# Designing a nanobody against an LprI family protein

The target was a lysozyme inhibitor LprI family protein from Thiofilum.

Target sequence: MRILWGGLLWLTLSSYAGAANLNCTEIEKFSDDDSAIDLCLKQANDTLNRNYEQLQKRYKTSREKSTALLNMQIAWLALREAQCDLAGYNAQTKNSLMRTAQRCVVKMTLKRAHELREMP

Starting nanobody, numbered sequentially along the chain: QVQLQESGGGLVQAGGSLRLSCAASGTFLFLSKMGWYRQAPGKERELVAGISLLVTIDYADSVKSRFTISRDNAKNTVYLQMNSLKPEDTAVYYCAARGVPGPKYDYWGQGTQVTVSS

This is the structural model for those sequences.
Amino acid sequence: MRILWGGLLWLTLSSYAGAANLNCTEIEKFSDDDSAIDLCLKQANDTLNRNYEQLQKRYKTSREKSTALLNMQIAWLALREAQCDLAGYNAQTKNSLMRTAQRCVVKMTLKRAHELREMP
Amino acid sequence: QVQLQESGGGLVQAGGSLRLSCAASGTFLFLSKMGWYRQAPGKERELVAGISLLVTIDYADSVKSRFTISRDNAKNTVYLQMNSLKPEDTAVYYCAARGVPGPKYDYWGQGTQVTVSS
Repeated sequence: MRILWGGLLWLTLSSYAGAANLNCTEIEKFSDDDSAIDLCLKQANDTLNRNYEQLQKRYKTSREKSTALLNMQIAWLALREAQCDLAGYNAQTKNSLMRTAQRCVVKMTLKRAHELREMP
Repeated sequence: QVQLQESGGGLVQAGGSLRLSCAASGTFLFLSKMGWYRQAPGKERELVAGISLLVTIDYADSVKSRFTISRDNAKNTVYLQMNSLKPEDTAVYYCAARGVPGPKYDYWGQGTQVTVSS
């Protein structure tokens, strides 16, 4: 009896339901859901950081590559901030400015995380 | 798991200066904004200064012209130069940071005491 429910542990599971159905690459479909936006910001940021850390480890023995990697990432983060600030200012209403900027961040960050994963 | 470590607090006479530092460490996380909050006994925590990657700076009105915030992006470190200190500046100063745009700061330091004696 308990083992069945334990094997069904996917009640917490419940937890599963939200995560399994949330595709952050399609953040525009959840445009007014602050909880979904917050989750996607975290997931995108975590994926970016994880892939960046893999590059750090790969280039650890080269000072030149490590410096270039750091400079590249700082420049990209500055671009993300500027580009998504602009997206927010182009939002239709003042109330949607932050959500529009955040969705921009989600989309740019997921795309960038994939690019970092593909780097030699 | 970003960790924020403040340093540079202490006791100083009115009119003196202190320089606070806050270094971010741990799993590397690019921080879009870093800043300083302070809390005096019996008061709510208030923003002192904040700075973005694009060097967009906010100051509380009470500290403008006396305090200067700066950051070193390569070190993930933010500094607060506090000049012309007043007894009213006495508080615990907290470093705060966020990794992505949003209204909330995600990471907080443990705080450093600044005490300004008259």

All structures and effects on binding were computed with a model, and none was measured.

## CDR1 and its neighbouring loops

Trial 1 introduced Phe30Trp, and once it was in the sequence, predicted affinity was essentially unchanged. Phe30, in the binder's CDR1, lay against the target's Tyr52, Gln73 and Leu77. Tryptophan kept these contacts and reached target Leu70, while binder Leu53 picked up target Ala78. The patch evidently had room for a larger ring but did not reward it. The starting design remained the template, the best design so far and the basis for the next trial.

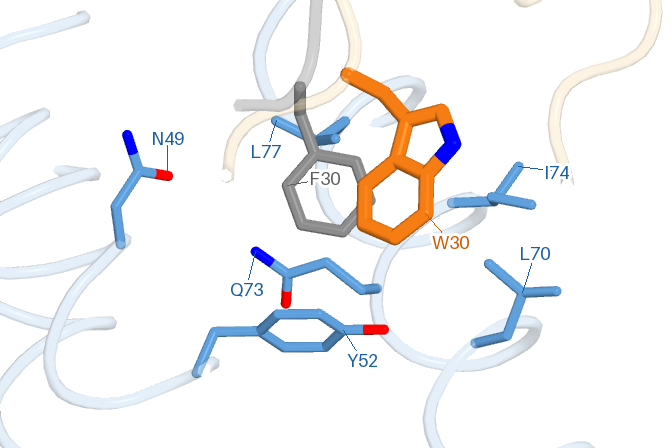
Phe30Trp near target Tyr52, Leu70, Gln73 and Leu77, with the old side chain in gray, the new one in orange and target residues in blue. The close-ups each come from a single predicted structure, whose polar contacts are dashed; the discussion ignores those that don't recur across predictions.

In trial 2, given Phe30Ser + Gly99Tyr, the variant was expected to bind about as well as the template. Ser30 exchanged the ring's packing for hydrogen bonds to target Asn49 and, through its backbone, Arg80. In CDR3, Gly99 had made a backbone hydrogen bond to Arg80, whereas Tyr99 rested against target Asn45. A loss at one position could have hidden a gain at the other. Neither mutation was kept.

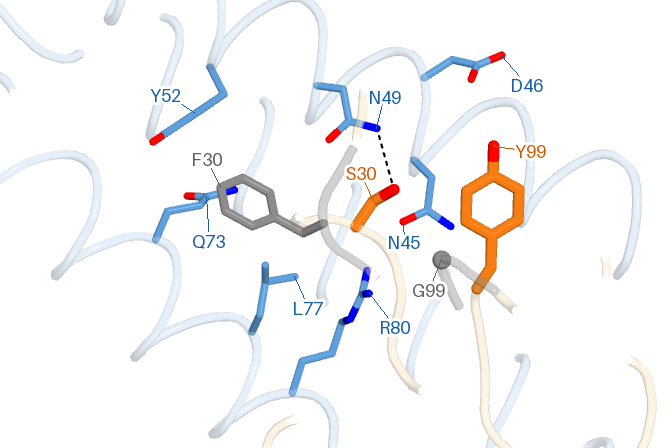
Phe30Ser + Gly99Tyr beside target Asn45, Asn49, Tyr52, Leu77 and Arg80.

Trial 3 combined Phe28Ile + Leu54Pro, which had no clear effect on predicted binding. Ile28 touched target Tyr52 as phenylalanine had. In CDR2, Leu54 had covered target Ala78 and Ala82, but proline reached only Ala78. The binder also shifted, bringing its Leu29 against target Leu70 and its Phe30 against target Leu48 and Asn49. These additions may have offset the lost contact, and the template was unchanged.

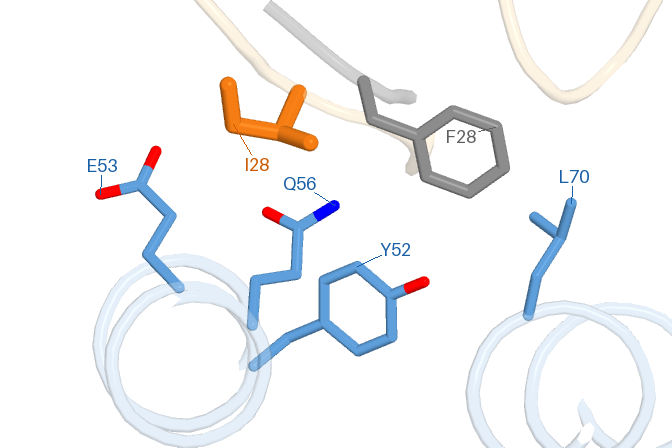
Phe28Ile near target Tyr52, Glu53, Gln56 and Leu70.

For Phe28Ile + Phe30Ile in trial 4, there was reason to expect neither stronger nor weaker binding. Ile28 retained target Tyr52 and added Glu53. Ile30 left Tyr52, kept Gln73 and Leu77, and gained Ile74. Aliphatic side chains thus appeared able to stand in for the aromatic pair, though without an advantage that would replace the template.

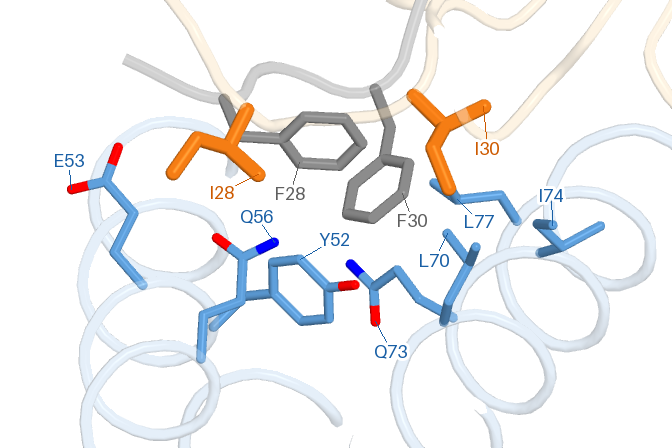
Phe28Ile + Phe30Ile among target Tyr52, Glu53, Gln73, Ile74 and Leu77.

## CDR2 and CDR3 along the target helices

Trial 5 made Gly99Leu, and the model described a binder that held the target no differently. Glycine had offered a backbone hydrogen bond to target Arg80. The leucine variant could not be placed reliably, so its contacts could not explain the tie. Gly99 stayed in the template.

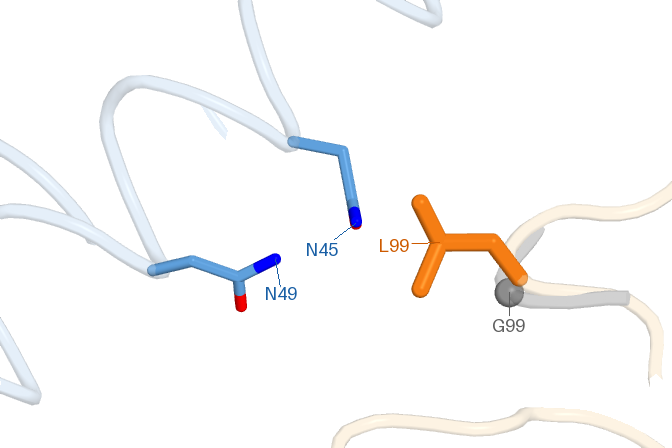
Gly99Leu near target Asn45 and Asn49.

Incorporating Ser32Asp + Leu53Ile in trial 6 was predicted to boost affinity. Ser32, in CDR1, had only grazed target Glu81, and Asp32 made no consistent contact. Leu53 had rested on target Leu77, while Ile53 covered both Leu77 and Ala78. The backbones of binder residues 53 and 54 now formed hydrogen bonds to Glu81, whose carboxylate is a good acceptor for backbone NH groups. Better seating of CDR2 was a plausible explanation, although neither mutation was tested alone. Both entered the template.

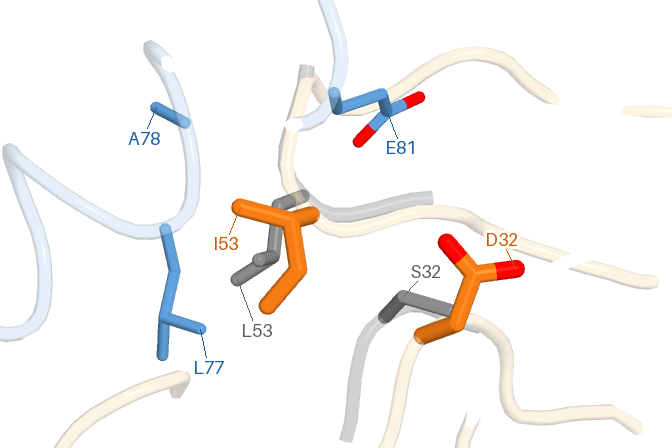
Ser32Asp + Leu53Ile with target Leu77, Ala78 and Glu81.

Trial 7 introduced Leu54Glu, with which modelled affinity was lower. Leu54 had lain across target Ala78, Glu81 and Ala82 while its backbone bonded to Glu81. The variant had no dependable modelled position, but a carboxylate would probably be ill suited to a surface of alanine methyl groups beside another acid. Leucine was retained.

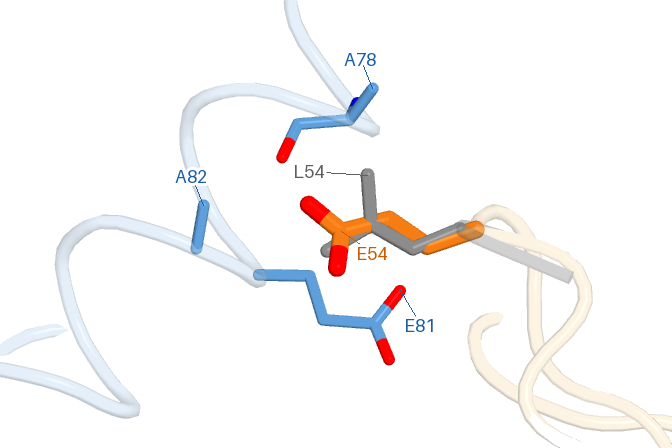
Leu54Glu beside target Ala78, Glu81 and Ala82.

In trial 8, given Gly99Glu + Val100Asn, the variant was expected to equal the template. Glu99, like glycine in this template, only brushed target Asn45 and Arg80, and it formed no salt bridge with the arginine. Val100 had packed against target Leu41 and Asn45, while Asn100 kept Leu41 and hydrogen-bonded to Asn45. Trading packing for a polar contact seemed an even exchange, and the pair was set aside.

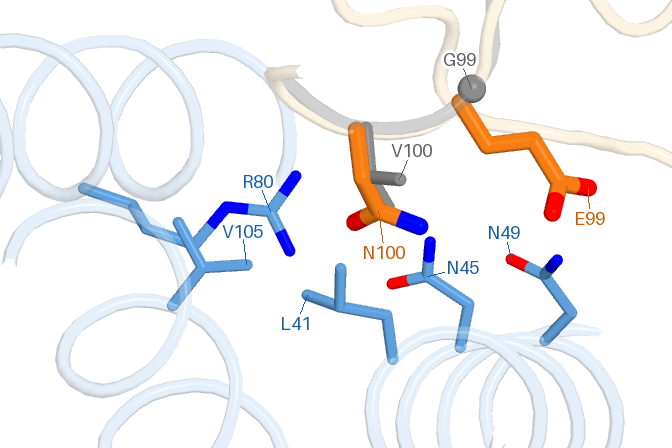
Gly99Glu + Val100Asn near target Leu41, Asn45 and Arg80.

Trial 9 combined Thr56Arg + Pro101Lys, which improved predicted binding. Thr56, in CDR2, had scarcely reached target Glu81, but arginine extended to Asp85, packing against it and forming a salt bridge. In CDR3, Lys101 preserved proline's contact with target Val105 and its backbone hydrogen bond to Gln102. It also met Met98 and Ala101 and made its own salt bridge to Asp85. Long basic side chains probably suited this region because they could cover nonpolar surface while delivering charge to the aspartate. Their separate contributions were unknown, and both joined the template.

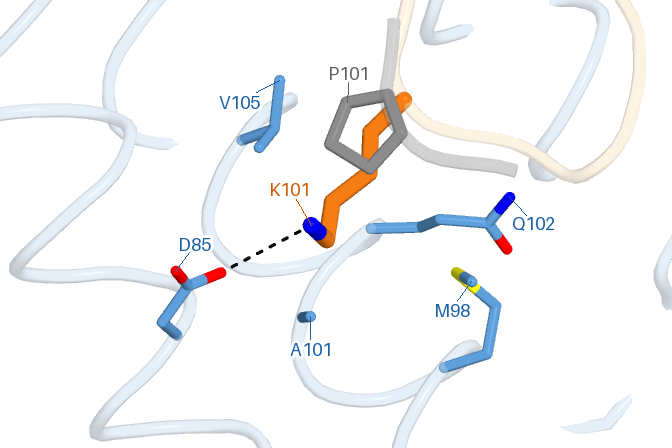
Pro101Lys with target Asp85, Met98, Ala101, Gln102 and Val105.

## The surfaces around target Tyr52 and Glu81

For Leu29Asn in trial 10, there was reason to expect about the same binding strength. Leu29, in CDR1, had leaned on target Asn49 and Tyr52, whereas asparagine formed a hydrogen bond to Asn49. The new bond may have just compensated for the lost packing. The template kept leucine.

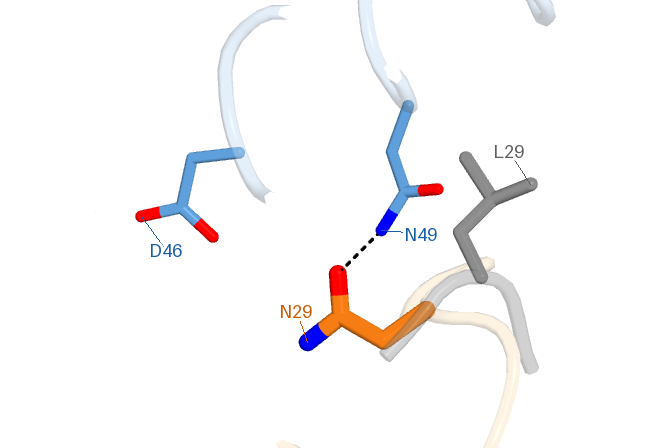
Leu29Asn near target Asp46 and Asn49, with the old binder laid onto the new pose.

Trial 11 made Ser52Glu, and the model described a far poorer binder. The hydroxyl of Ser52, in CDR2, had hydrogen-bonded to target Glu81. No reliable arrangement emerged for the variant. Glutamate would remove that donor and put a larger, negative group beside the target's carboxylate, so crowding and repulsion were both likely causes. The mutation was discarded.

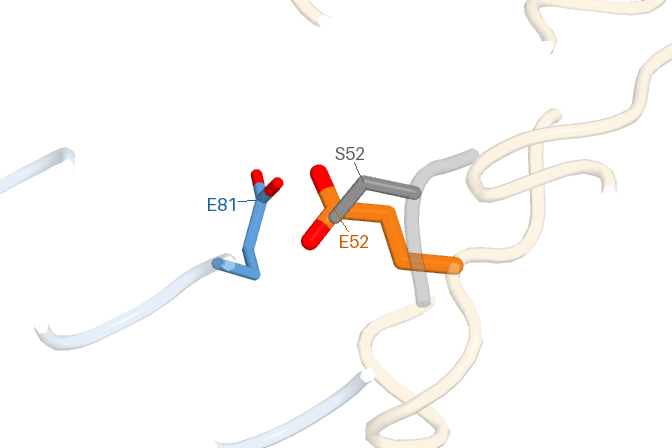
Ser52Glu beside target Glu81.

Incorporating Phe28Ser + Leu29Asp in trial 12 was predicted to reduce affinity sharply. In the template, Phe28 only skimmed target Tyr52, and Leu29 packed against Asn49 and Tyr52. The variant's placement was uncertain. Since Ile28 and Asn29 had each been tolerated in earlier variants, the trouble may have been the new charge or the removal of both hydrophobic side chains at once. Neither mutation was carried forward.

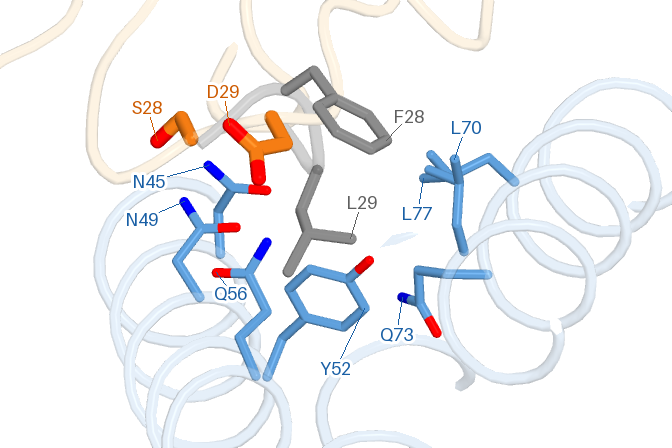
Phe28Ser + Leu29Asp near target Asn49, Tyr52 and Leu70, with the variant laid onto the earlier design's pose.

Trial 13 introduced Leu54Val, and with it in the sequence, computed affinity was lower. Valine kept target Ala78 but lost leucine's contacts with Glu81 and Ala82, including the backbone hydrogen bond. Binder Ile53 also lost Ala78 and its own backbone bond to Glu81. New packing of binder Phe30 and Ile53 on target Ile74, and of binder Arg56 on Glu81, did not make up the difference. Leucine's reach seemed to support the CDR2 arrangement gained in trial 6, which might explain why proline had been tolerated before that arrangement existed. Leu54 stayed.

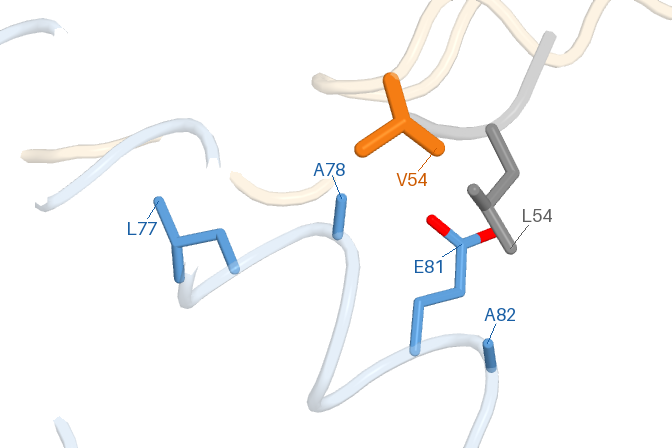
Leu54Val with target Leu77, Ala78, Glu81 and Ala82.

## The loops facing target Asn49 and Glu81

In trial 14, given Gly99Tyr alone, the variant was expected to surpass the template by a wide margin. Gly99 had made only glancing contact with target Asn45. Tyrosine packed against Asn45 and Asp46 and hydrogen-bonded to Asn49 and to both the side chain and backbone of Asp46, while binder Lys101 lost its contact with target Ala101. A rigid ring with a hydroxyl appeared to fit this polar stretch of helix, where leucine and glutamate had brought no gain. In trial 2, Tyr99 had lacked these hydrogen bonds and the variant had only tied, so the benefit probably depended on keeping Phe30 or on the mutations adopted since. Tyr99 entered the template.

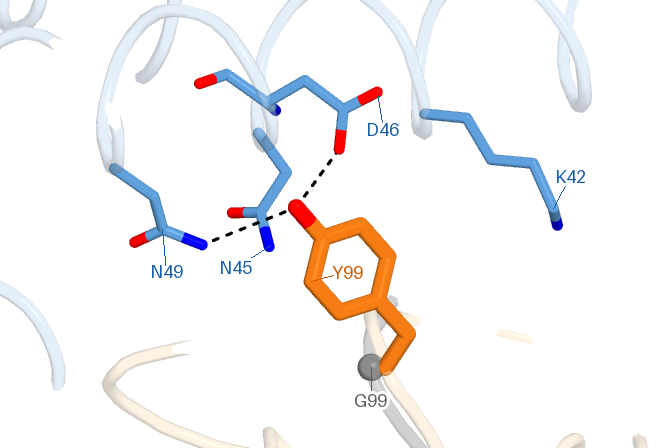
Gly99Tyr beside target Lys42, Asn45, Asp46 and Asn49.

Trial 15 combined Thr27Gly + Ser52Tyr, which greatly weakened predicted binding. Thr27, in CDR1, had no lasting contact with the target, whereas Ser52 hydrogen-bonded to target Glu81. The model could not place the variant with confidence. Together with trial 11, this suggested that binder position 52 had little room for a large side chain, although glycine might also have loosened CDR1. The template was retained.

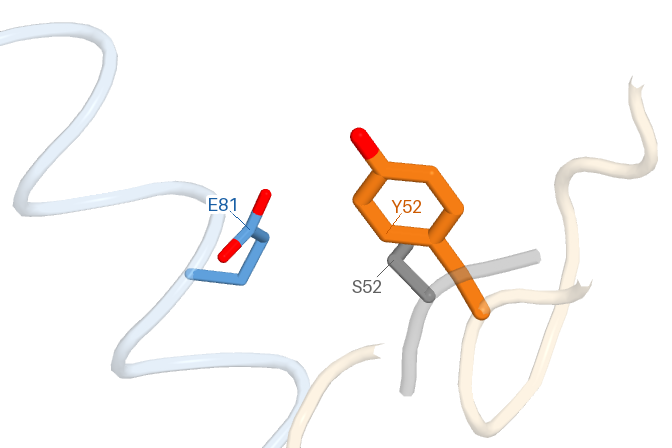
Ser52Tyr beside target Glu81.

For Leu29Asn + Arg98Gly in trial 16, there was reason to expect much weaker binding. Leu29 had only brushed target Asn49 in this template, and Asn29 rested on Tyr52. Neither arginine nor glycine at CDR3 position 98 touched the target consistently. Elsewhere, binder Thr27 met target Glu53, Phe30 exchanged target Leu70 for Asn49, and Asp32 formed a salt bridge with target Arg80. Binder Tyr99 lost its bond to the Asp46 backbone, and Val100 lost target Leu41. Because Leu29Asn had been neutral on an earlier template, Arg98Gly was the likelier cause, perhaps by making CDR3 more flexible, but it was never tested alone. Both mutations were dropped.

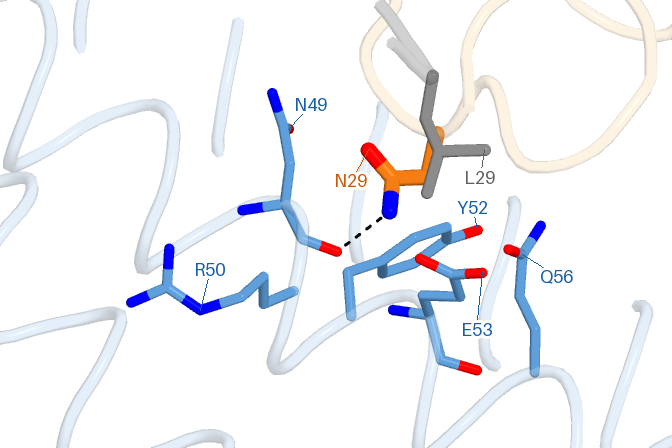
Leu29Asn near target Asn49, Tyr52 and Glu53.

## The complete interface

The best design was the one from trial 14, carrying Ser32Asp + Leu53Ile + Thr56Arg + Gly99Tyr + Pro101Lys. It was predicted to bind far better than the starting nanobody, and its interface was modelled with confidence.

Final sequence: QVQLQESGGGLVQAGGSLRLSCAASGTFLFLDKMGWYRQAPGKERELVAGISILVRIDYADSVKSRFTISRDNAKNTVYLQMNSLKPEDTAVYYCAARYVKGPKYDYWGQGTQVTVSS

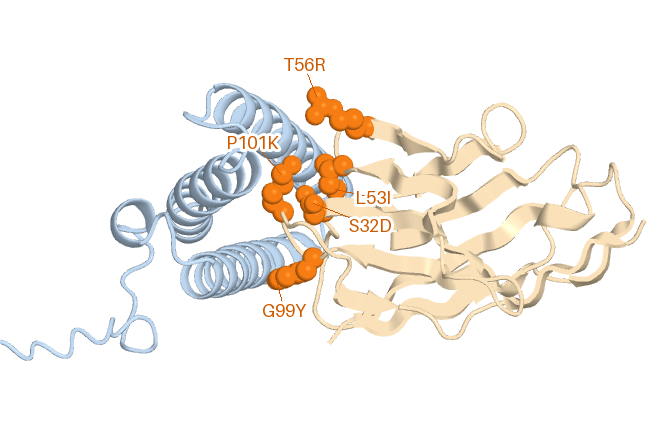
The whole final complex, with the target in pale blue, the binder in pale orange and side chains that differ from the start as orange spheres.

The predictions favored a CDR2 fitted closely around target Glu81, with a small hydrogen-bond donor at binder position 52 and hydrophobic Ile53 and Leu54 covering target Leu77, Ala78 and Ala82. They also favored long basic side chains at binder positions 56 and 101, adopted together and both directed at target Asp85. In CDR3, the clearest single gain came from Tyr99, which combined packing and hydrogen bonding along target Asn45, Asp46 and Asn49, with Val100 beside it on target Leu41. Binder Phe30 covered target Tyr52, Leu70, Gln73 and Leu77 at a position that had tolerated several side chains early on, and framework Asn73 rested on target Ile74.

The predictions argued against acids at binder positions 52 and 54, bulk at 52, and shortening Leu54 once CDR2 was seated. They also disfavored replacing Phe28 and Leu29 together with small polar or acidic residues and, less certainly, putting glycine in place of Arg98, which may have supported CDR3 without any steady contact of its own.